Substitutions in a minibinder against an Actinokineospora guanylate cyclase domain-containing protein

The target is a guanylate cyclase domain-containing protein from Actinokineospora.

Target sequence: MGGGVELPPYRAILVVDVKDFAGRLGREQAALTGLVPRVLVRALEVCGLGAEWGRASLSVSTGDGWVLGLRSGLLPRLLNPFLPALQEVLSDGVRMRATIHIGPLTGGRSITAGSGMARVQAHRLLDAGPVRALLERSGPGTKVAAVVSERAYVDAVLSGYANDDPGLYVPVPVRVKSFAQTAYLRVPVPTGELLTHGFTTPEPRRGRT

Starting binder: HVPNAFLYLLSYLQRHRSRVLAMSDEEVAKAFDREIKKVEKEVPLTKREIRELKRMFLRYVRERKRQ

Here is the predicted structure of the unmutated complex.
């Protein structure tokens, strides 16, 4: 075998899931599956990014959520203003976890579309305990909890392109199977225990007397 | 509780950035008073902590107006 082959284009990757999807009635699940793309489109429209829906290099339903691959230059806009816009457009009773990541991703409509380690990493971050705990520990006013990959945080937040204060992001270690990295938690409207205990679970008490 | 309360205020600013940055100092102070009451429903804050949060938030908004 000769040298390496070309990477797919780097893309900004958004993955969302609806909280408690599996526990709902079947007809509610069907309604939610249809609702997800409409909510994402509306949030993009609020951001002035409505045209980007049709330009997405990857756009697929996962049943309880959605995977969206956009041109990499939009990464900062997925953090700000998209995350607050998503919080704003969601109806009461519908809450989402989101991952924002960047990396190589195949696109188009072929059976190989949406392939790459970057998509696997985005799903592992989305399924990780830290971001799941954010919605569990918050009140109903918190509709969006996000986890941002280390690469996305460095490229968009620390760089200044997102125009977000880094203090809005809380670092947390994430371990899922063999996957480990520091990721960054973001909640547009923190409520409940997020206000009393922060975004991360305190270490267990070690005081044995 | 000050760090978590300040995160709430930063999140408020971020959601309403254009509006807040267009406010006078007096209008920002009134916005703080409204938002801190929401935080107080869930987090006990002393009078000293509220004064410190207010000073921090007003300073933060002023700095962002210069950018």
């Amino acid at each position: 075998m000769g040298g390496g082959v070309e990477l797919p284009p780097y893309r900004a990757i958004l993955v969302v899931d609806v909280k408690d999807f599996a526990g709902r009635l079947g007809r509610e699940q069907a309604a939610l599956t249809g609702l997800v793309p409409r909510v994402l489109v509306r949030a993009l429209e609020v951001c002035g990014l409505g045209a980007e829906w049709g330009r997405a290099s990857l756009s697929v339903s996962t049943g309880d959520g959605w995977v969206l691959g956009l041109r990499s230059g939009l990464l900062p806009r997925l953090l700000n203003p998209f995350l607050p816009a998503l919080q704003e457009v969601l109806s009461d009773g519908v809450r989402m976890r989101a991952t924002i990541h960047i990396g190589p991703l195949t696109g188009g409509r072929s059976i190989t579309a949406g392939s790459g380690m970057a998509r696997v990493q985005a799903h592992r971050l989305l399924d990780a305990g830290p971001v799941r705990a954010l919605l569990e520990r918050s009140g109903p006013g918190t509709k969006v909890a996000a986890v941002v990959s280390e690469r996305a945080y460095v490229d968009a937040v620390l760089s200044g392109y997102a125009n977000d204060d880094p203090g809005l992001y809380v670092p947390v270690p994430v371990r899922v199977k063999s996957f480990a990295q520091t990721a960054y938690l973001r909640v547009p409207v923190p409520t409940g225990e997020l206000l009393t205990h922060g975004f991360t679970t305190p270490e267990p008490r070690r005081g044995r007397t | 509780h000050v760090p978590n309360a300040f995160l709430y205020l930063l999140s408020y600013l971020q959601r309403h950035r254009s509006r807040v940055l267009a406010m006078s100092d007096e209008e920002v102070a009134k916005a703080f008073d409204r938002e801190i009451k929401k935080v107080e429903k869930e987090v006990p804050l002393t009078k000293r902590e509220i004064r410190e949060l207010k000073r921090m938030f007003l300073r933060y908004v002023r700095e962002r107006k210069r950018q």

All structures and outcomes here are computed rather than measured, with each change in binding reflecting how a structure prediction model scores that variant's interface.

1. What does N4D do in the binder's first helix? Predicted affinity falls, so the starting design stays as the template, the best design so far. Binder N4 rests against the target's L195 and hydrogen-bonds to its backbone, whereas the variant cannot be placed with confidence. Aspartate adds a charge and lacks the amide's hydrogen-bond donor, either of which may suit this spot poorly.

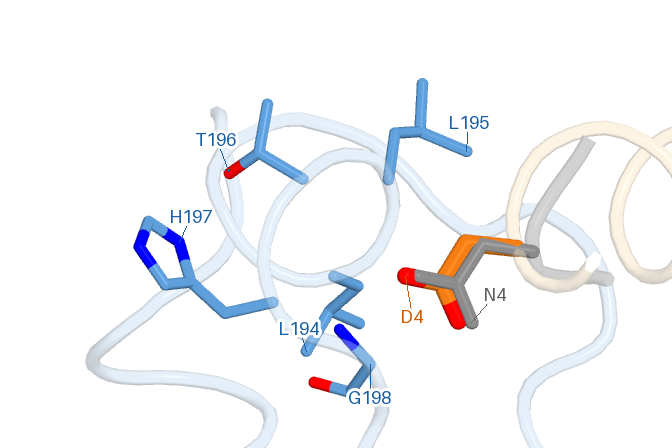
N4D is shown with the old side chain in gray, the new one in orange and target residues L194 to G198 in blue. Throughout, dashed lines are the polar contacts of just the one model drawn; the text follows the consensus of the predictions, so the two can differ.

2. How does V43I/Y60F fare? It is inferior by the score and is dropped. In the template, loop residue V43 lies against the target's L195 and T196, and Y60 in the third helix hydrogen-bonds to the target's D165. Isoleucine adds bulk and phenylalanine removes the bonding hydroxyl, but the variant's pose is uncertain and neither substitution can be blamed alone.

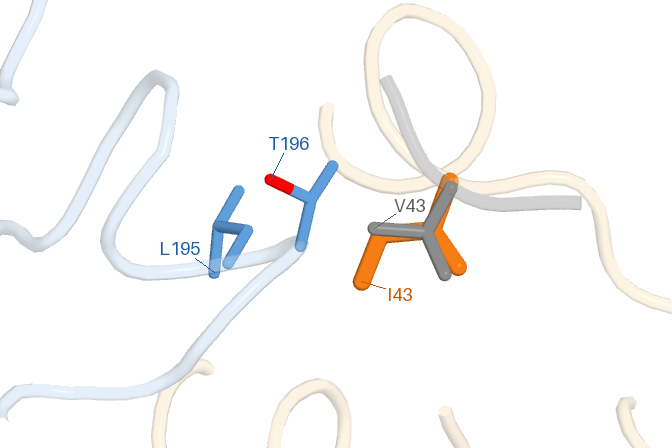
V43I is shown beside target residues L195 and T196.

3. What follows from Y8L/R17Y, both in the first helix? Predicted affinity falls steeply, and the template stands. Binder Y8 covers the target's P190 and L195, while binder R17 only grazes the target's N163. No reliable pose emerges. Losing the ring at position 8 is a plausible cause, though this step cannot separate the two substitutions.

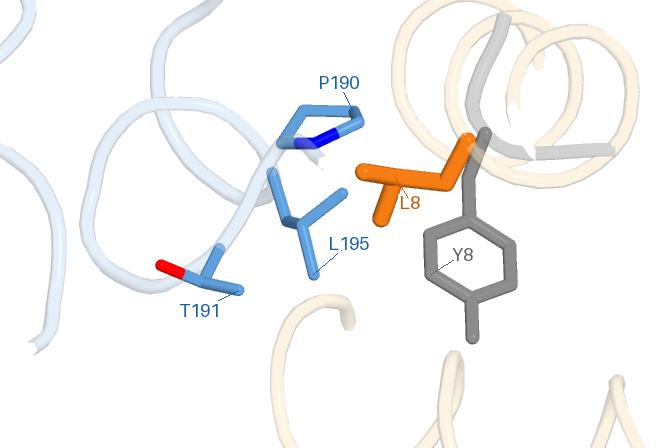
Y8L is shown near target residues P190, T191 and L195, with the variant laid onto the template's pose.

4. What happens with Y60K? The variant is far superior by the score and becomes the template. Tyrosine's hydrogen bond to the target's D165 gives way to a salt bridge from lysine, and binder L10 gains contact with the target's D165 and G167. A flexible, positively charged side chain probably complements this carboxylate better than a neutral ring does.

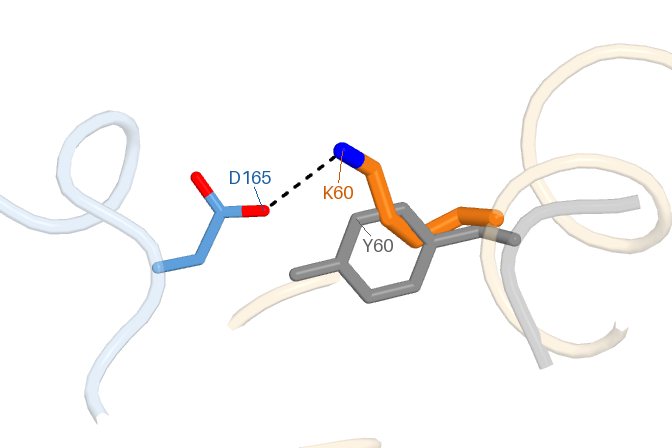
Y60K is shown with target residue D165.

5. How does R15A compare with the template? It is far inferior by the score, so R15 stays. This first-helix arginine hydrogen-bonds to the backbone of the target's P188 and leans on V189 beside it. Alanine makes no lasting contact, and the bond from binder S11 to the target's R186 also disappears. A methyl group seems too short to reach this loop.

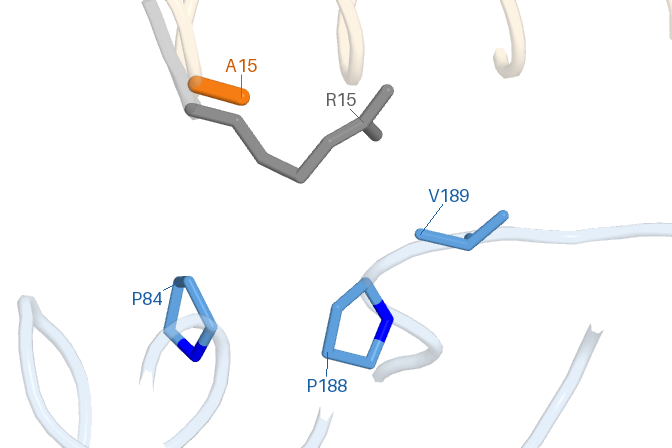
R15A is shown with target residues P84, P188 and V189.

6. What is the effect of S11M? Predicted affinity falls sharply, and serine is kept. Binder S11, midway along the first helix, hydrogen-bonds to R186 on a target strand. The methionine variant has no dependable pose. Its longer side chain lacks the hydroxyl and may crowd a place where the chains come close.

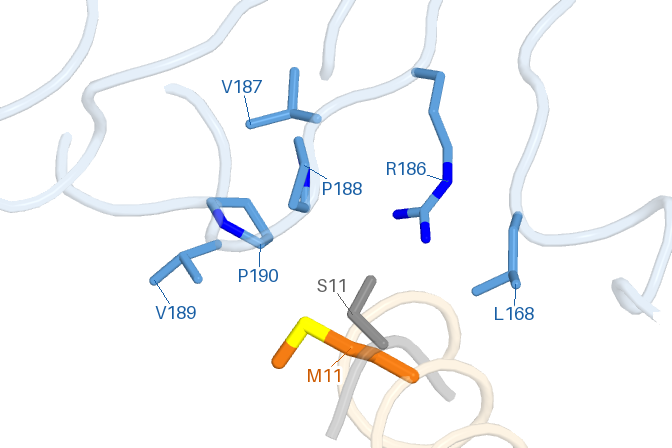
S11M is shown with target residues L168 and R186 to P190.

7. What does Y8L do by itself? It brings a large fall in predicted affinity and is discarded. Tyrosine lies against the target's P190 and L195, while leucine leaves the binder's placement uncertain. Aromatic rings stack well on proline, and a smaller, branched side chain probably cannot cover the same surface. This substitution could also account for step 3.

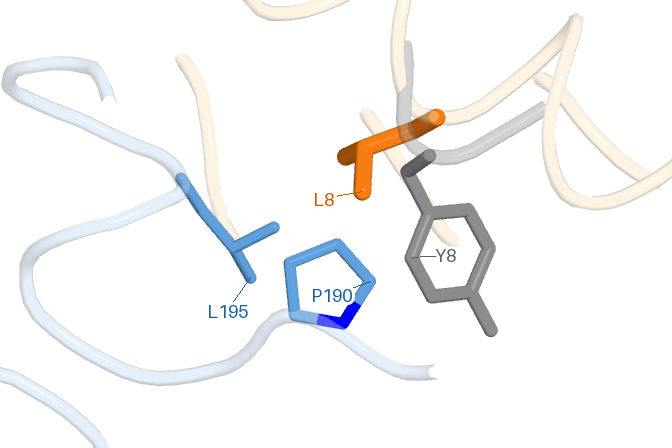
Y8L is shown against target residues P190 and L195.

8. Where does R17Y/R64T rank? It is superior by the score, and both substitutions enter the template. Binder Y17 hydrogen-bonds to the target's N163, which arginine only brushed, while T64 in the third helix gives up a salt bridge to the target's D165. Binder Q14 gains contacts with the target's N80 and R186, and binder R15 with the target's P188. These gains may outweigh the lost bridge, but neither substitution is isolated.

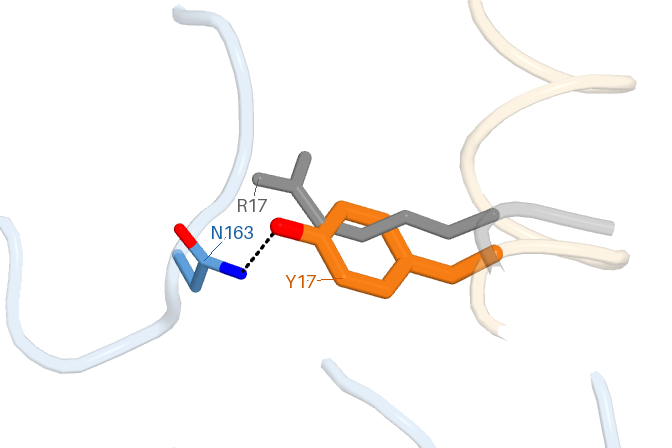
R17Y is shown with target residue N163.

9. What comes of S11E? The variant is far inferior by the score and is set aside. In this template, S11 hydrogen-bonds to both the target's R186 and its P188 backbone. Glutamate could in principle pair with the arginine, yet no trustworthy pose appears. As with methionine, the likely problem is too little room.

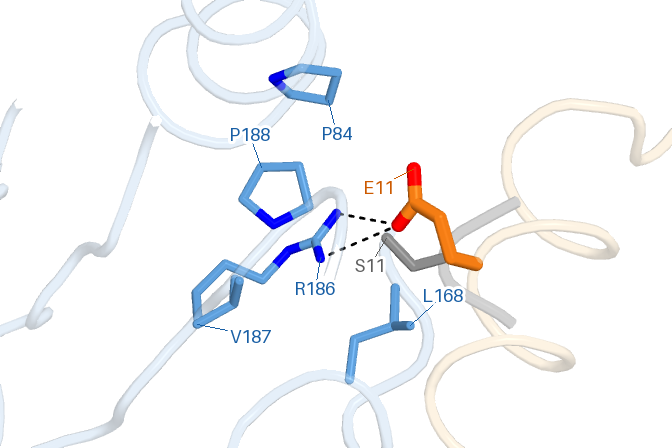
S11E is shown among target residues P84, L168 and R186 to P188.

10. How does the design respond to Y17L? Its predicted affinity falls, so Y17 remains. Leucine cannot form tyrosine's hydrogen bond to the target's N163 and hardly reaches that residue. This suggests that the tyrosine's length and polar tip are useful here.

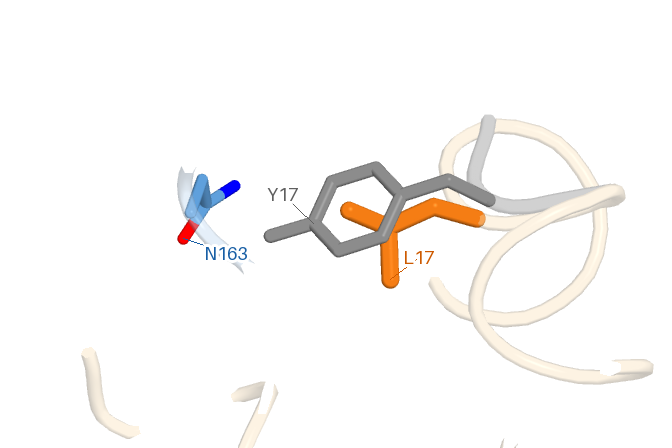
Y17L is shown next to target residue N163.

11. What about L7F/V43I? Predicted affinity falls a long way, and neither substitution is kept. Binder L7 sits against the target's F199, and binder V43 against the target's L195 and T196. The variant cannot be positioned reliably. Both new side chains are hydrophobic but larger, so crowding at either site is possible.

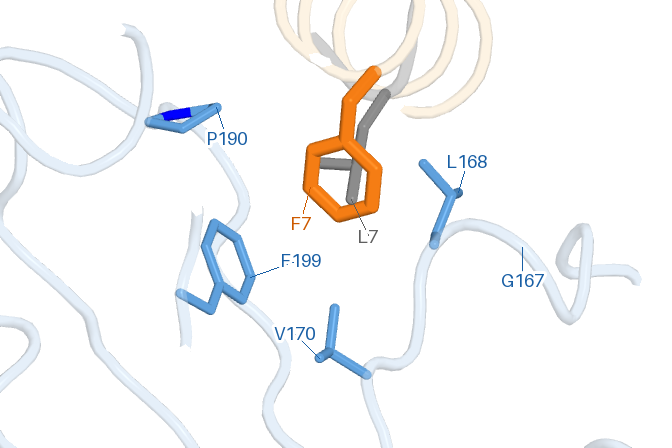
L7F is shown with target residues G167, L168, V170, P190 and F199.

12. What does E42T/V43S do, where the second helix meets a loop? It is inferior by the score, leaving the template unchanged. Binder E42 touches the target's T191 and L195 and hydrogen-bonds to its G192 backbone, whereas threonine merely rests on G192. Binder S43 keeps the target's L195 but loses T196, and binder Q14 stops packing against the target's N80. The shorter side chains seem to cover this patch less well, though their shares of the loss are unknown.

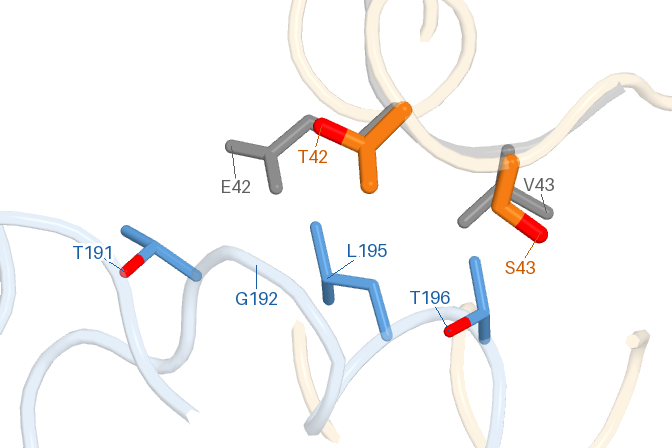
E42T/V43S is shown with target residues T191, G192, L195 and T196.

13. How does V43F turn out? It is far inferior by the score, and valine stays. Valine fits against the target's L195 and T196, while phenylalanine yields no convincing pose. The ring is probably too large for the space between the binder's loop and this target helix.

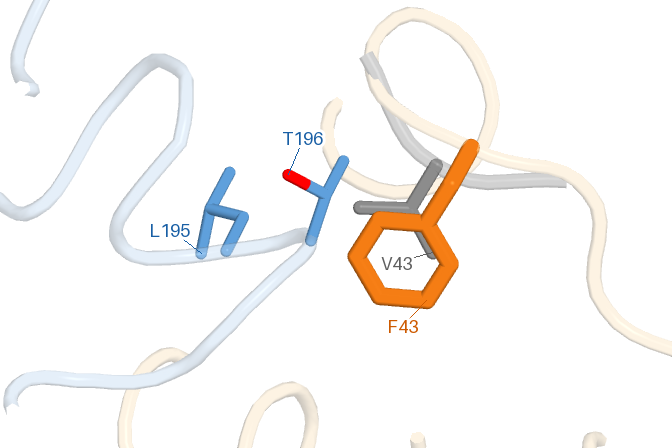
V43F is shown with target residues L195 and T196.

14. What results from A5V in the first helix? Predicted affinity rises, and the variant becomes the template. Alanine has no steady contact, and valine only skims the target's L195. Meanwhile binder N4 loses its hydrogen bond to that residue's backbone, and binder L10 loses contact with the target's D165. The contacts do not explain the gain.

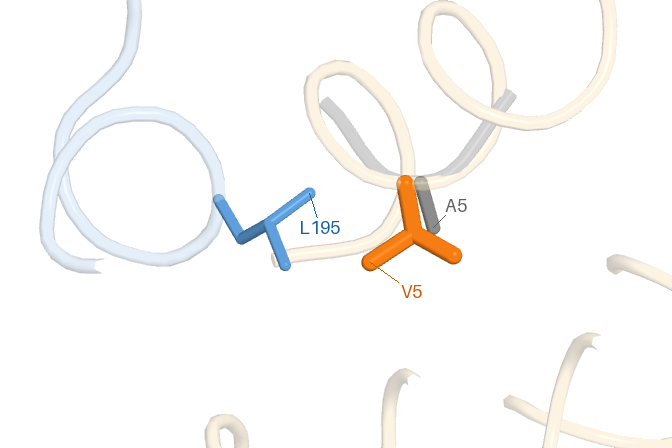
A5V is shown near target residue L195.

15. How does Q14S/V43T compare? Predicted affinity falls, and the template is retained. Q14, in the binder's first helix, hydrogen-bonds to the target's N80 and D164 and lies against its L168, but serine keeps only the D164 bond. Binder T43 touches the target's T196 but no longer L195. Binder N4 regains its backbone bond, while binder H1 loses its bond to the target's T196 and binder L10 its contact with the target's G167. Reduced packing at either substituted site could be responsible.

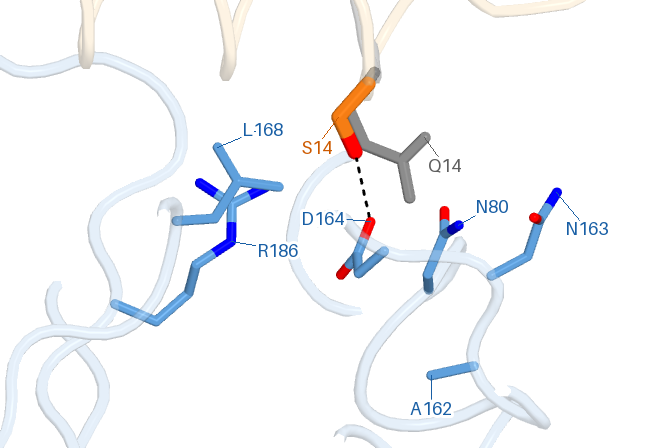
Q14S is shown with target residues including N80, D164, L168 and R186.

16. What is the result of Q14M/E42Q? The variant is about level by the score and is not adopted. Binder M14 trades the hydrogen bonds to the target's N80 and D164 for packing against its D165 and L168, and binder L10 again touches D165. Binder Q42 reproduces glutamate's contacts. Unless the two effects cancel, packing can apparently replace polar bonds at position 14, and position 42 needs no charge.

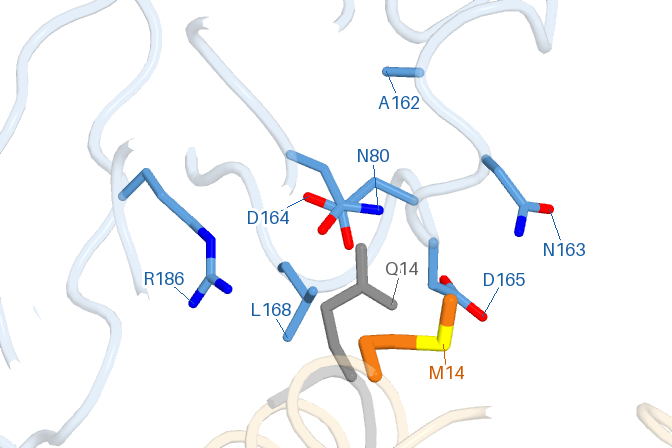
Q14M is shown with target residues including N80, D164, D165 and L168.

17. What does R15I do? Predicted affinity is essentially unchanged, and the template keeps R15. Isoleucine still lies against the target's P84 and P188, though it loses V189 and the hydrogen bond to the P188 backbone. Binder Q14 shifts a bond from the target's N80 to its N163 backbone. Set beside R15A, this suggests that enough bulk to reach the prolines matters more than charge.

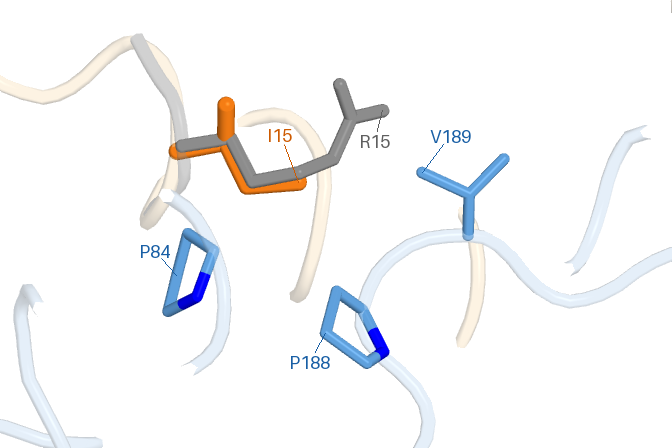
R15I is shown with target residues P84, P188 and V189.

The best design overall is the template from step 14, which carries A5V/R17Y/Y60K/R64T. It is far superior to the start by the score, and its interface is predicted with confidence.

Final binder: HVPNVFLYLLSYLQRHYSRVLAMSDEEVAKAFDREIKKVEKEVPLTKREIRELKRMFLRKVRETKRQ

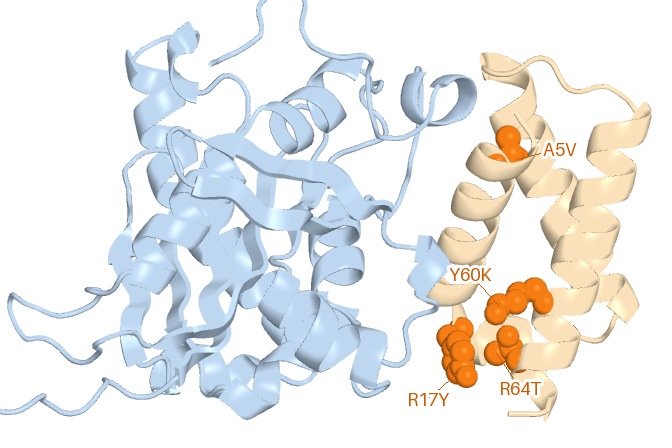
The final complex is shown with the target in pale blue, the binder in pale orange and the side chains that differ from the start as orange spheres.

What does this target want from a binder? The predictions favor a first helix that carries most of the interface. It offers an aromatic Y8 to the target's P190 and L195, and a small, hydrogen-bonding S11 to the target's R186 and P188. Binder N4, L7 and L10 add packing around them, and valine is preferred to alanine at position 5 for reasons that remain unclear. Binder positions 14 and 15 appear to need reach more than one particular chemistry, accepting glutamine or methionine at 14 and arginine or isoleucine at 15. Tyrosine at 17 suits the target's N163.

Beyond that helix, the predictions strongly favor lysine at binder position 60, opposite the target's D165. They also lean toward glutamate or glutamine at 42 and a compact valine at 43, along the target's T191 to T196. The changes to avoid are long side chains at 11, leucine at 8 or 17, alanine at 15, aspartate at 4 and phenylalanine at 43. Enlarging position 7 and shortening 14 or 42 also look unfavorable, although that evidence comes only from paired substitutions.